# Nanobody design against an HTH lysR-type domain-containing protein

The target is an HTH lysR-type domain-containing protein from Pseudomonadota.

Target sequence: MDTKWLEDFVSLAETRSFSRSAQLRHITQSAFSRRIQSLEAWAGTDLINRSSYPTTLTPAGEVLHAKALELLQSLQSIKSEMKDEHDPKSDNHPA

Starting nanobody, numbered sequentially along the chain: QVQLQESGGGLVQPGGSLRLSCAASGTNSLIGLSGWYRQAPGKERELVASIGFLGETEYAESVEGRFTISRDNVKNTLYLQMNSLKPEDTAMYYCRDNYHGSWGQGTQVTVSS

The predicted pose of the binder on its target:
């Protein structure tokens, strides 16, 4: 499991569109879809309802979305704390 | 669960600028997809700008190039910088945390000569 797959998944949950998320992530739609499928293989269950318009999450997908937001935010905070420990005057928060 | 409070609205002349702020309280506020919406009298609420978890932004065509959305994850605050304001920007502006489905109470922006 790769944290890039979690980022892709969060983007998909937010845009509700494979094509829009692939565009935002700067990869092809087929590559994006494969990365989502890899995350579902790791999870051992479907995370996306592919028959719905717009794209919706399965119940497992909703659990992962909540946890992914928390995990990824914590990773960003950890990076920031490591930077401040070395250079406490550095405000490195790119939007 | 999530409480949102907008500020920074007011009366401004055409061509002027305002900066809206949305302060959030509650666990994990404004960390995912968030945005600014507006509603003019007699019109439906429309998206003005959004920002995703990864920082990707989208703007309504009518405001692109004039408005800038940003977020400060340390202060749990969402911003909308509004430049080159026009009378058609007059509306009540609302902050939304899309993940929690939460709305603020709104702040009025009025652009008139």
């Amino acid at each position: 499991m790769d944290t890039k797959w979690l980022e892709d998944f969060v983007s998909l949950a937010e845009t509700r569109s494979f094509s829009r998320s692939a565009q935002l992530r700067h990869i092809t739609q087929s590559a994006f879809s494969r990365r989502i499928q890899s995350l579902e293989a790791w999870a051992g269950t479907d995370l996306i309802n592919r028959s719905s318009y717009p794209t919706t999450l399965t119940p497992a997908g909703e659990v992962l979305h909540a946890k992914a937001l928390e995990l990824l935010q914590s990773l960003q905070s950890i990076k920031s704390e490591m930077k401040d420990e070395h250079d406490p005057k550095s405000d490195n928060h790119p939007a | 669960q999530v409480q949102l409070q907008e500020s920074g609205g007011g009366l401004v002349q055409p061509g002027g600028s305002l900066r809206l702020s949305c302060a959030a309280s509650g666990t994990n506020s404004l960390i995912g997809l968030s945005g600014w919406y507006r509603q003019a009298p007699g019109k439906e609420r429309e998206l003005v700008a959004s920002i995703g978890f990864l920082g990707e932004t989208e703007y309504a065509e009518s405001v692109e190039g004039r408005f800038t959305i940003s977020r400060d994850n340390v202060k749990n605050t969402l911003y909308l910088q509004m430049n080159s304001l026009k009378p058609e920007d007059t509306a009540m502006y609302y902050c939304r945390d899309n993940y929690h489905g939460s709305w603020g109470q709104g702040t009025q922006v009025t652009v008139s000569s």

All structures here are models, and every effect on binding is computed from them rather than measured.

## E56D

Binder E56, in CDR2, rests against target L24, close to the like charge of target E14. With aspartate there, the ranking is essentially unchanged. The shorter acid keeps both the L24 contact and the nearby negative charge, which probably explains the tie. The starting design remains the incumbent, the best design so far.

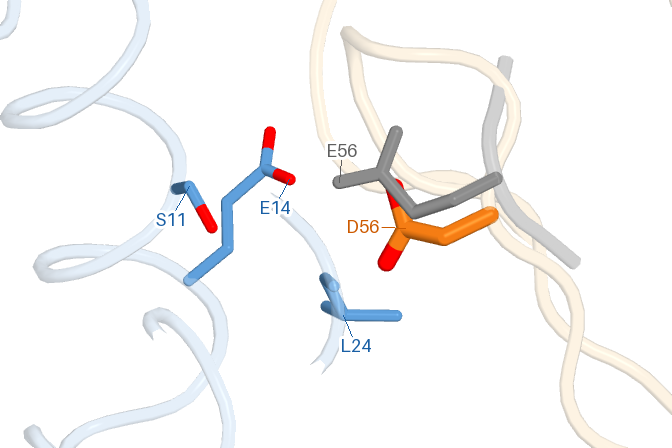
E56D with target S11, E14 and L24, showing the old side chain in gray, the new one in orange and target residues in blue. In every panel, a dashed line is a polar contact in that particular model; the text follows the consensus of the predictions, so the two can differ.

## I31R + L54R

Binder I31 in CDR1 contacts target L69 and Q73, while L54 in CDR2 contacts target E7 and R25. The double mutation brings a large predicted loss, and the variant cannot be placed reliably on the target. Long, charged side chains may be poor substitutes for compact hydrophobic ones here, though either mutation could be responsible.

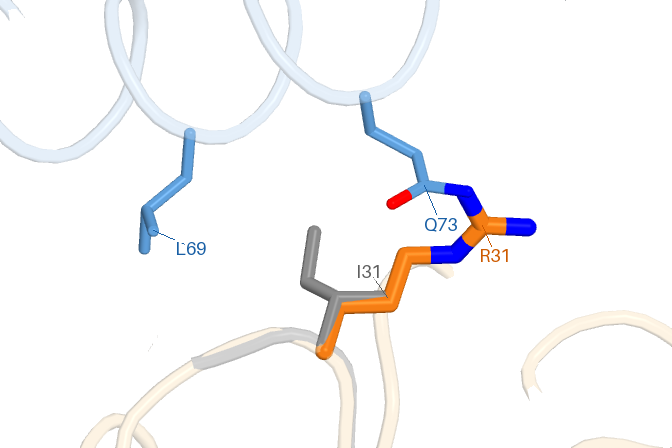
I31R overlaid on the earlier pose, with target L69 and Q73.

## L30V

Binder L30, in CDR1, has no consistent contact with the target. The valine variant ranks far lower, and its binding pose is uncertain. The contacts offer no explanation, although a β-branched residue might alter the loop's shape.

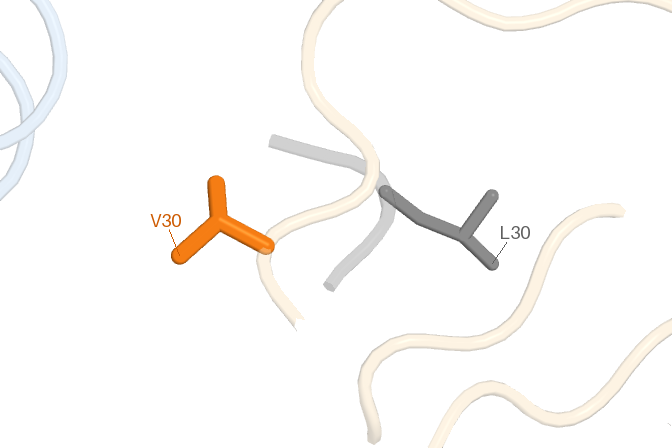
L30V overlaid on the earlier pose, with no target residue close enough to draw.

## F53K + E58D

In CDR2, binder F53 lies against target V10, L69 and L72 and hydrogen-bonds through its backbone to E14. Binder E58 forms a salt bridge with target R20. The calculation strongly disfavors this variant and finds no dependable pose. Lysine would bring charge into a hydrophobic patch, and aspartate might fall short of R20, but the two effects cannot be separated.

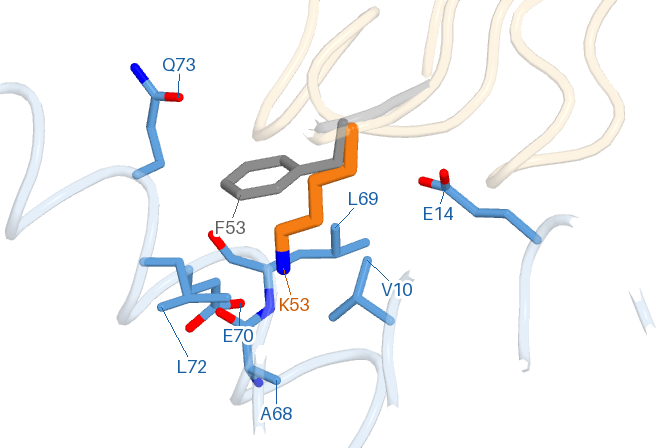
F53K overlaid on the earlier pose, with target residues including V10, E14, L69 and L72.

## L33K

Binder L33, in CDR1, touches target E14 and makes a backbone hydrogen bond to it. Lysine gives a large predicted gain, and this variant becomes the incumbent.

K33 keeps both interactions. A positive charge beside E14 plausibly suits the site better than leucine, although no salt bridge is seen. Neighboring contacts also rearrange: binder I31 gains target L72, F53 trades L69 for E7, and L54 trades E7 for S11.

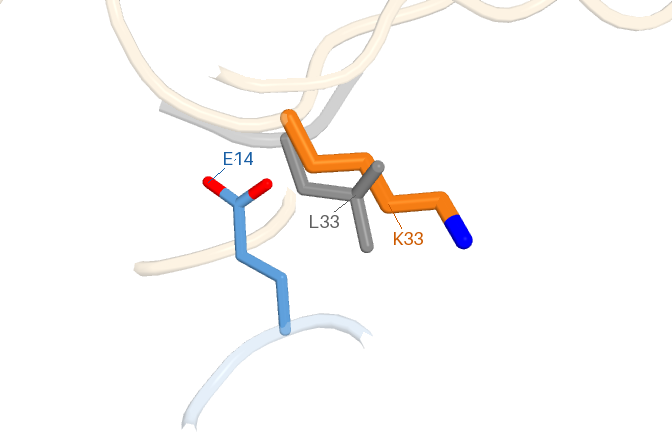
L33K beside target E14.

## T27R

Binder T27, in CDR1, makes no regular contact with the target. The variant ranks far worse than the incumbent. R27 finds no steady partner either, and binder N28 gains a hydrogen bond to target E70. The contact changes at I31, F53 and L54 that accompanied L33K are all reversed, suggesting an indirect effect on how the loops sit.

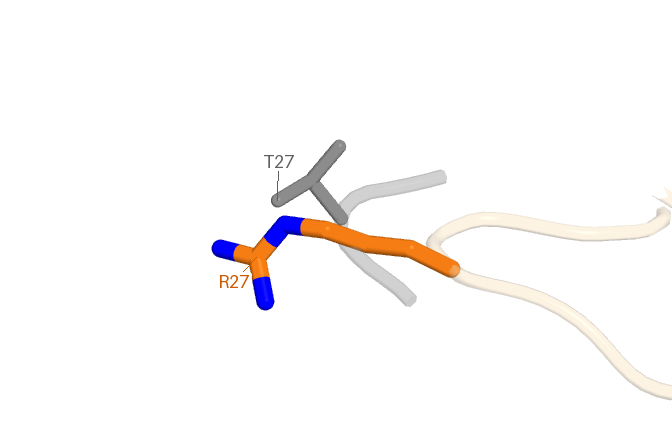
T27R, with no target residue close enough to draw.

## G32N

Binder G32, in CDR1, only grazes target E14 and L69. The predicted effect of asparagine is strongly negative, with no well-defined pose. There may be little room for a side chain, or the loop may need backbone angles that glycine adopts most easily.

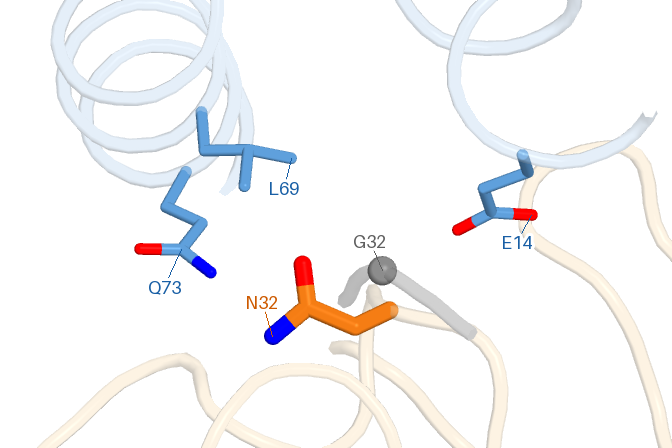
G32N with target E14, L69 and Q73.

## F53L

In the incumbent, binder F53 contacts target E7, V10 and L72, and its backbone bonds to E14. Leucine ranks much lower. It retains the E7, V10 and E14 interactions but loses L72, while binder N28 picks up target L69 and E70. The aromatic ring probably spans this hydrophobic patch in a way that leucine cannot.

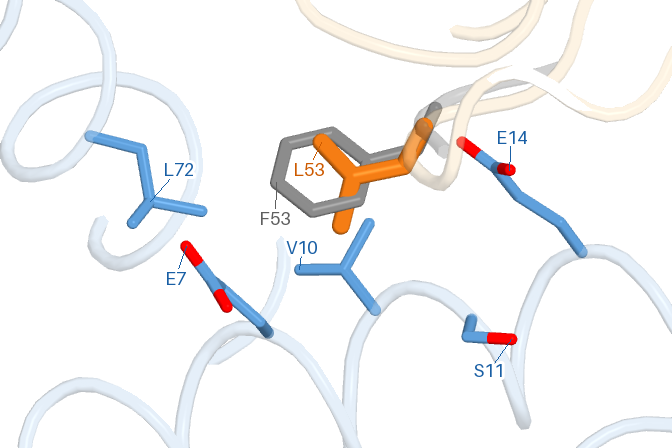
F53L with target E7, V10, S11, E14 and L72.

## E56D + Y99R

Binder E56 sits against target L24 and near E14, and Y99 in CDR3 lies along target H65, A66 and L69. Together the mutations produce a predicted loss, so the incumbent stays.

D56 keeps L24 and is no longer close to E14, while R99 touches the same residues as tyrosine did. Losing the ring may cost some packing, but E56D was neutral only in the starting design, so the cause remains open.

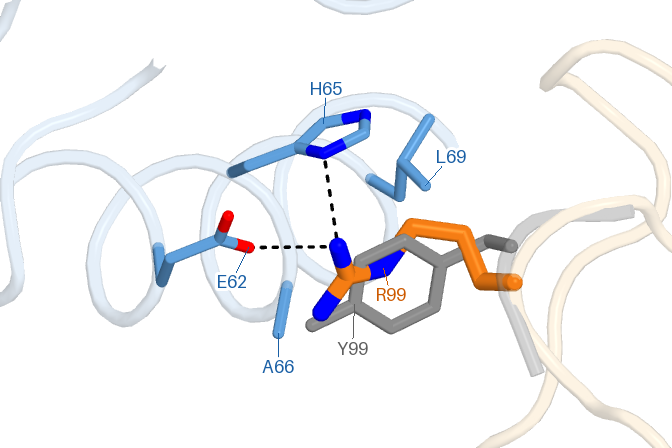
Y99R with target E62, H65, A66 and L69.

## G32A + E56I

Binder G32 brushes target E14 and L69, and E56 contacts L24 near the charge of E14. This variant ranks far below the incumbent and has no trustworthy pose. Isoleucine would remove a possible repulsion, but any benefit is hidden. The result fits a need for glycine at position 32 without isolating it.

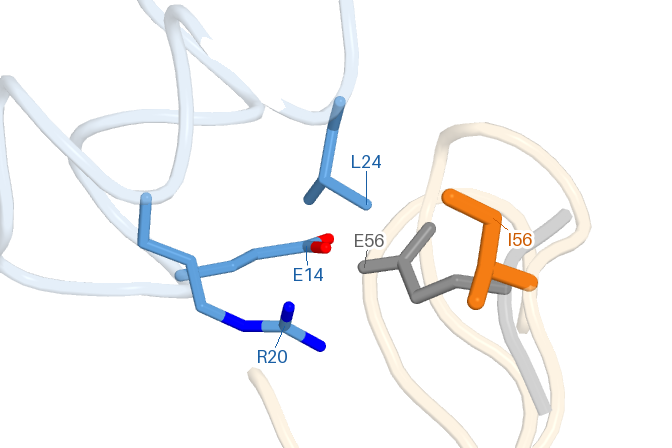
E56I overlaid on the earlier pose, with target E14, R20 and L24.

## F53L + L54F

Binder F53 meets target E7, V10, L72 and E14, while L54 lies against S11, L24 and R25. Swapping the two side chains is heavily disfavored by the calculation, and the pose becomes uncertain. F53L alone already caused a large predicted loss, and a ring one position along evidently does not rescue it.

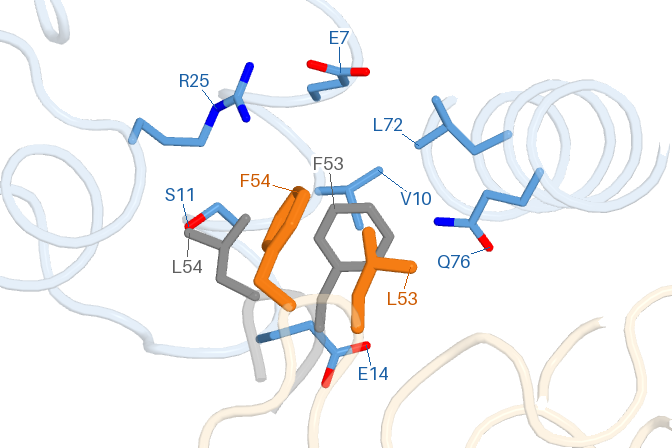
F53L + L54F with target residues including E7, V10, R25 and L72.

## L54W

Binder L54 occupies a site formed by target S11, L24 and R25. Tryptophan brings a steep predicted loss and leaves no reliable pose. The indole is probably too bulky for a space that accommodates leucine.

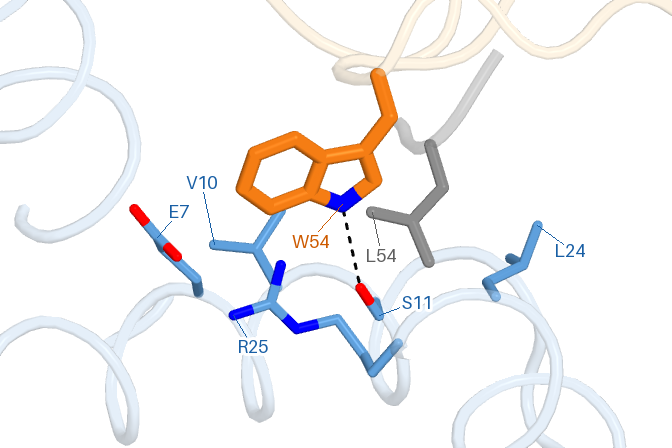
L54W with target E7, V10, S11, L24 and R25.

## L30V + Y99R

Binder L30 has no lasting target contact, and Y99 lies along target H65, A66 and L69. The pair ranks better and becomes the incumbent, with K33 retained.

The pose shifts. V30 now contacts target L69, E70 and Q73, with a backbone hydrogen bond to E70. R99 keeps A66 and L69, loses H65 and forms a salt bridge with E70. Binder F53 gains L69 and Q73 and gives up E7, which L54 picks up, while I31 loses L72 and Q73.

Each mutation appeared earlier in a lower-ranked variant. They may cooperate in the shifted pose, but the backgrounds differ and neither can be credited alone.

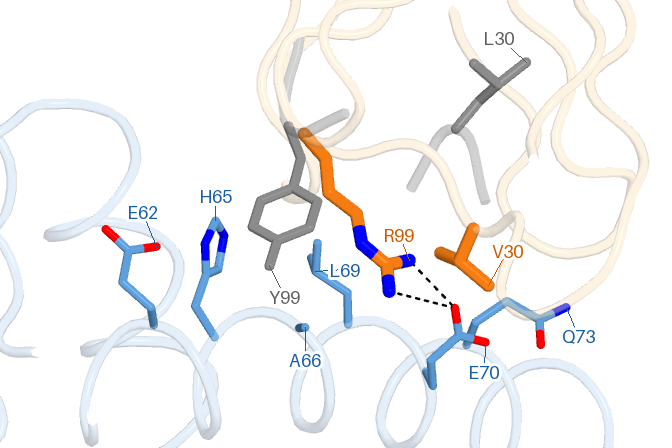
L30V + Y99R with target E62, H65, A66, L69, E70 and Q73.

## N28R + G32I

Binder N28, in CDR1, makes marginal contact with target E70, as G32 does with E14 and L69. The variant ranks much worse and cannot be positioned with confidence. Every variant replacing G32 has fared badly, which points toward isoleucine, though R28 may contribute.

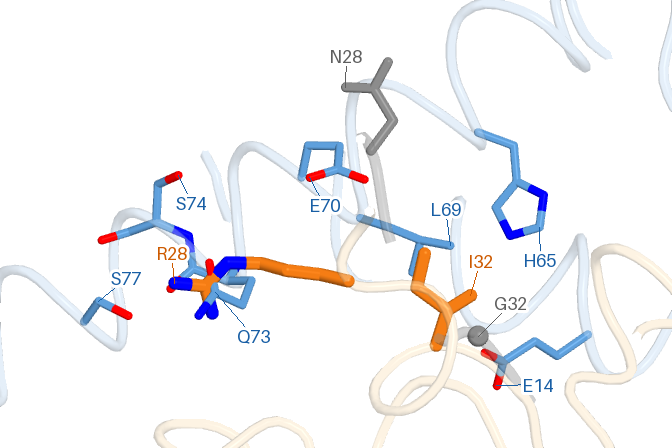
N28R + G32I overlaid on the earlier pose, with target residues including E14, L69, E70 and Q73.

## S29Y + H100S

Binder S29, in CDR1, just reaches target E70, and H100 in CDR3 has no persistent contact. The predicted effect is positive, and both mutations are carried into the new incumbent.

Neither new residue contacts the target consistently. Binder R99 regains target H65 but loses its salt bridge with E70, and V30 loses its hydrogen bond to the same residue. These contacts do not explain the gain, which may come from loop conformation.

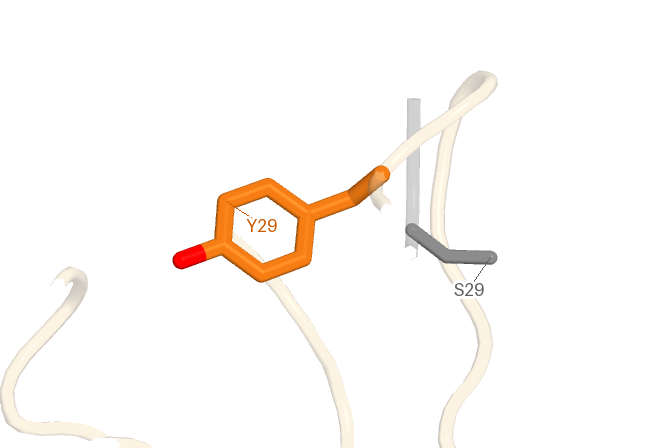
S29Y, with no target residue close enough to draw.

## F53V + R99E

Binder F53 now covers target V10, L69, L72 and Q73 and still bonds to E14, while R99 lies along H65, A66 and L69. The result is a large predicted loss with no settled pose, so the incumbent is kept. Valine is probably too small for the patch, and glutamate may be repelled by target E70. Either could account for the drop.

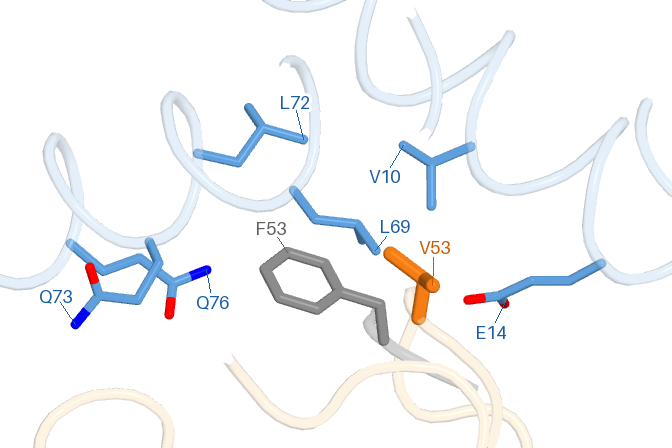
F53V overlaid on the earlier pose, with target V10, E14, L69, L72, Q73 and Q76.

## The resulting design

The best design carries S29Y + L30V + L33K + Y99R + H100S. It ranks far higher than the start, and its interface is modeled with confidence.

Final sequence: QVQLQESGGGLVQPGGSLRLSCAASGTNYVIGKSGWYRQAPGKERELVASIGFLGETEYAESVEGRFTISRDNVKNTLYLQMNSLKPEDTAMYYCRDNRSGSWGQGTQVTVSS

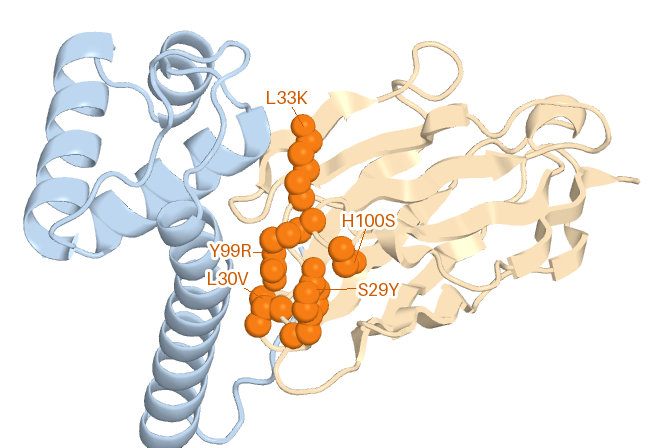
The final complex, with the target in pale blue, the binder in pale orange and side chains that differ from the start as orange spheres.

## What the target wants from a binder

The predictions favor a binder that covers the helical surface around target V10, L69 and L72 while hydrogen-bonding to E14. Binder F53 does both, and every variant replacing it ranks far lower. Lysine at binder position 33, beside E14, is the only mutation that gives a predicted gain on its own. Position 54 suits a medium-sized hydrophobic residue such as leucine, against target E7 and R25.

Binder V30 contacts target L69, E70 and Q73, and R99 lies along H65, A66 and L69. This pair is favored together in the K33 background, and further improvement does not require its polar bonds to E70. Binder E56 rests on target L24, where aspartate ranks about the same in the starting design. The framework also contributes: binder N73 and V74 make backbone hydrogen bonds to target Q73 and contact Q76, with V74 reaching S77. Neither was mutated.

The calculations argue against replacing binder G32, removing the ring at 53, or placing tryptophan at 54 or arginine at 27. Loop positions without target contacts also need care, since mutating them can move the ranking in either direction.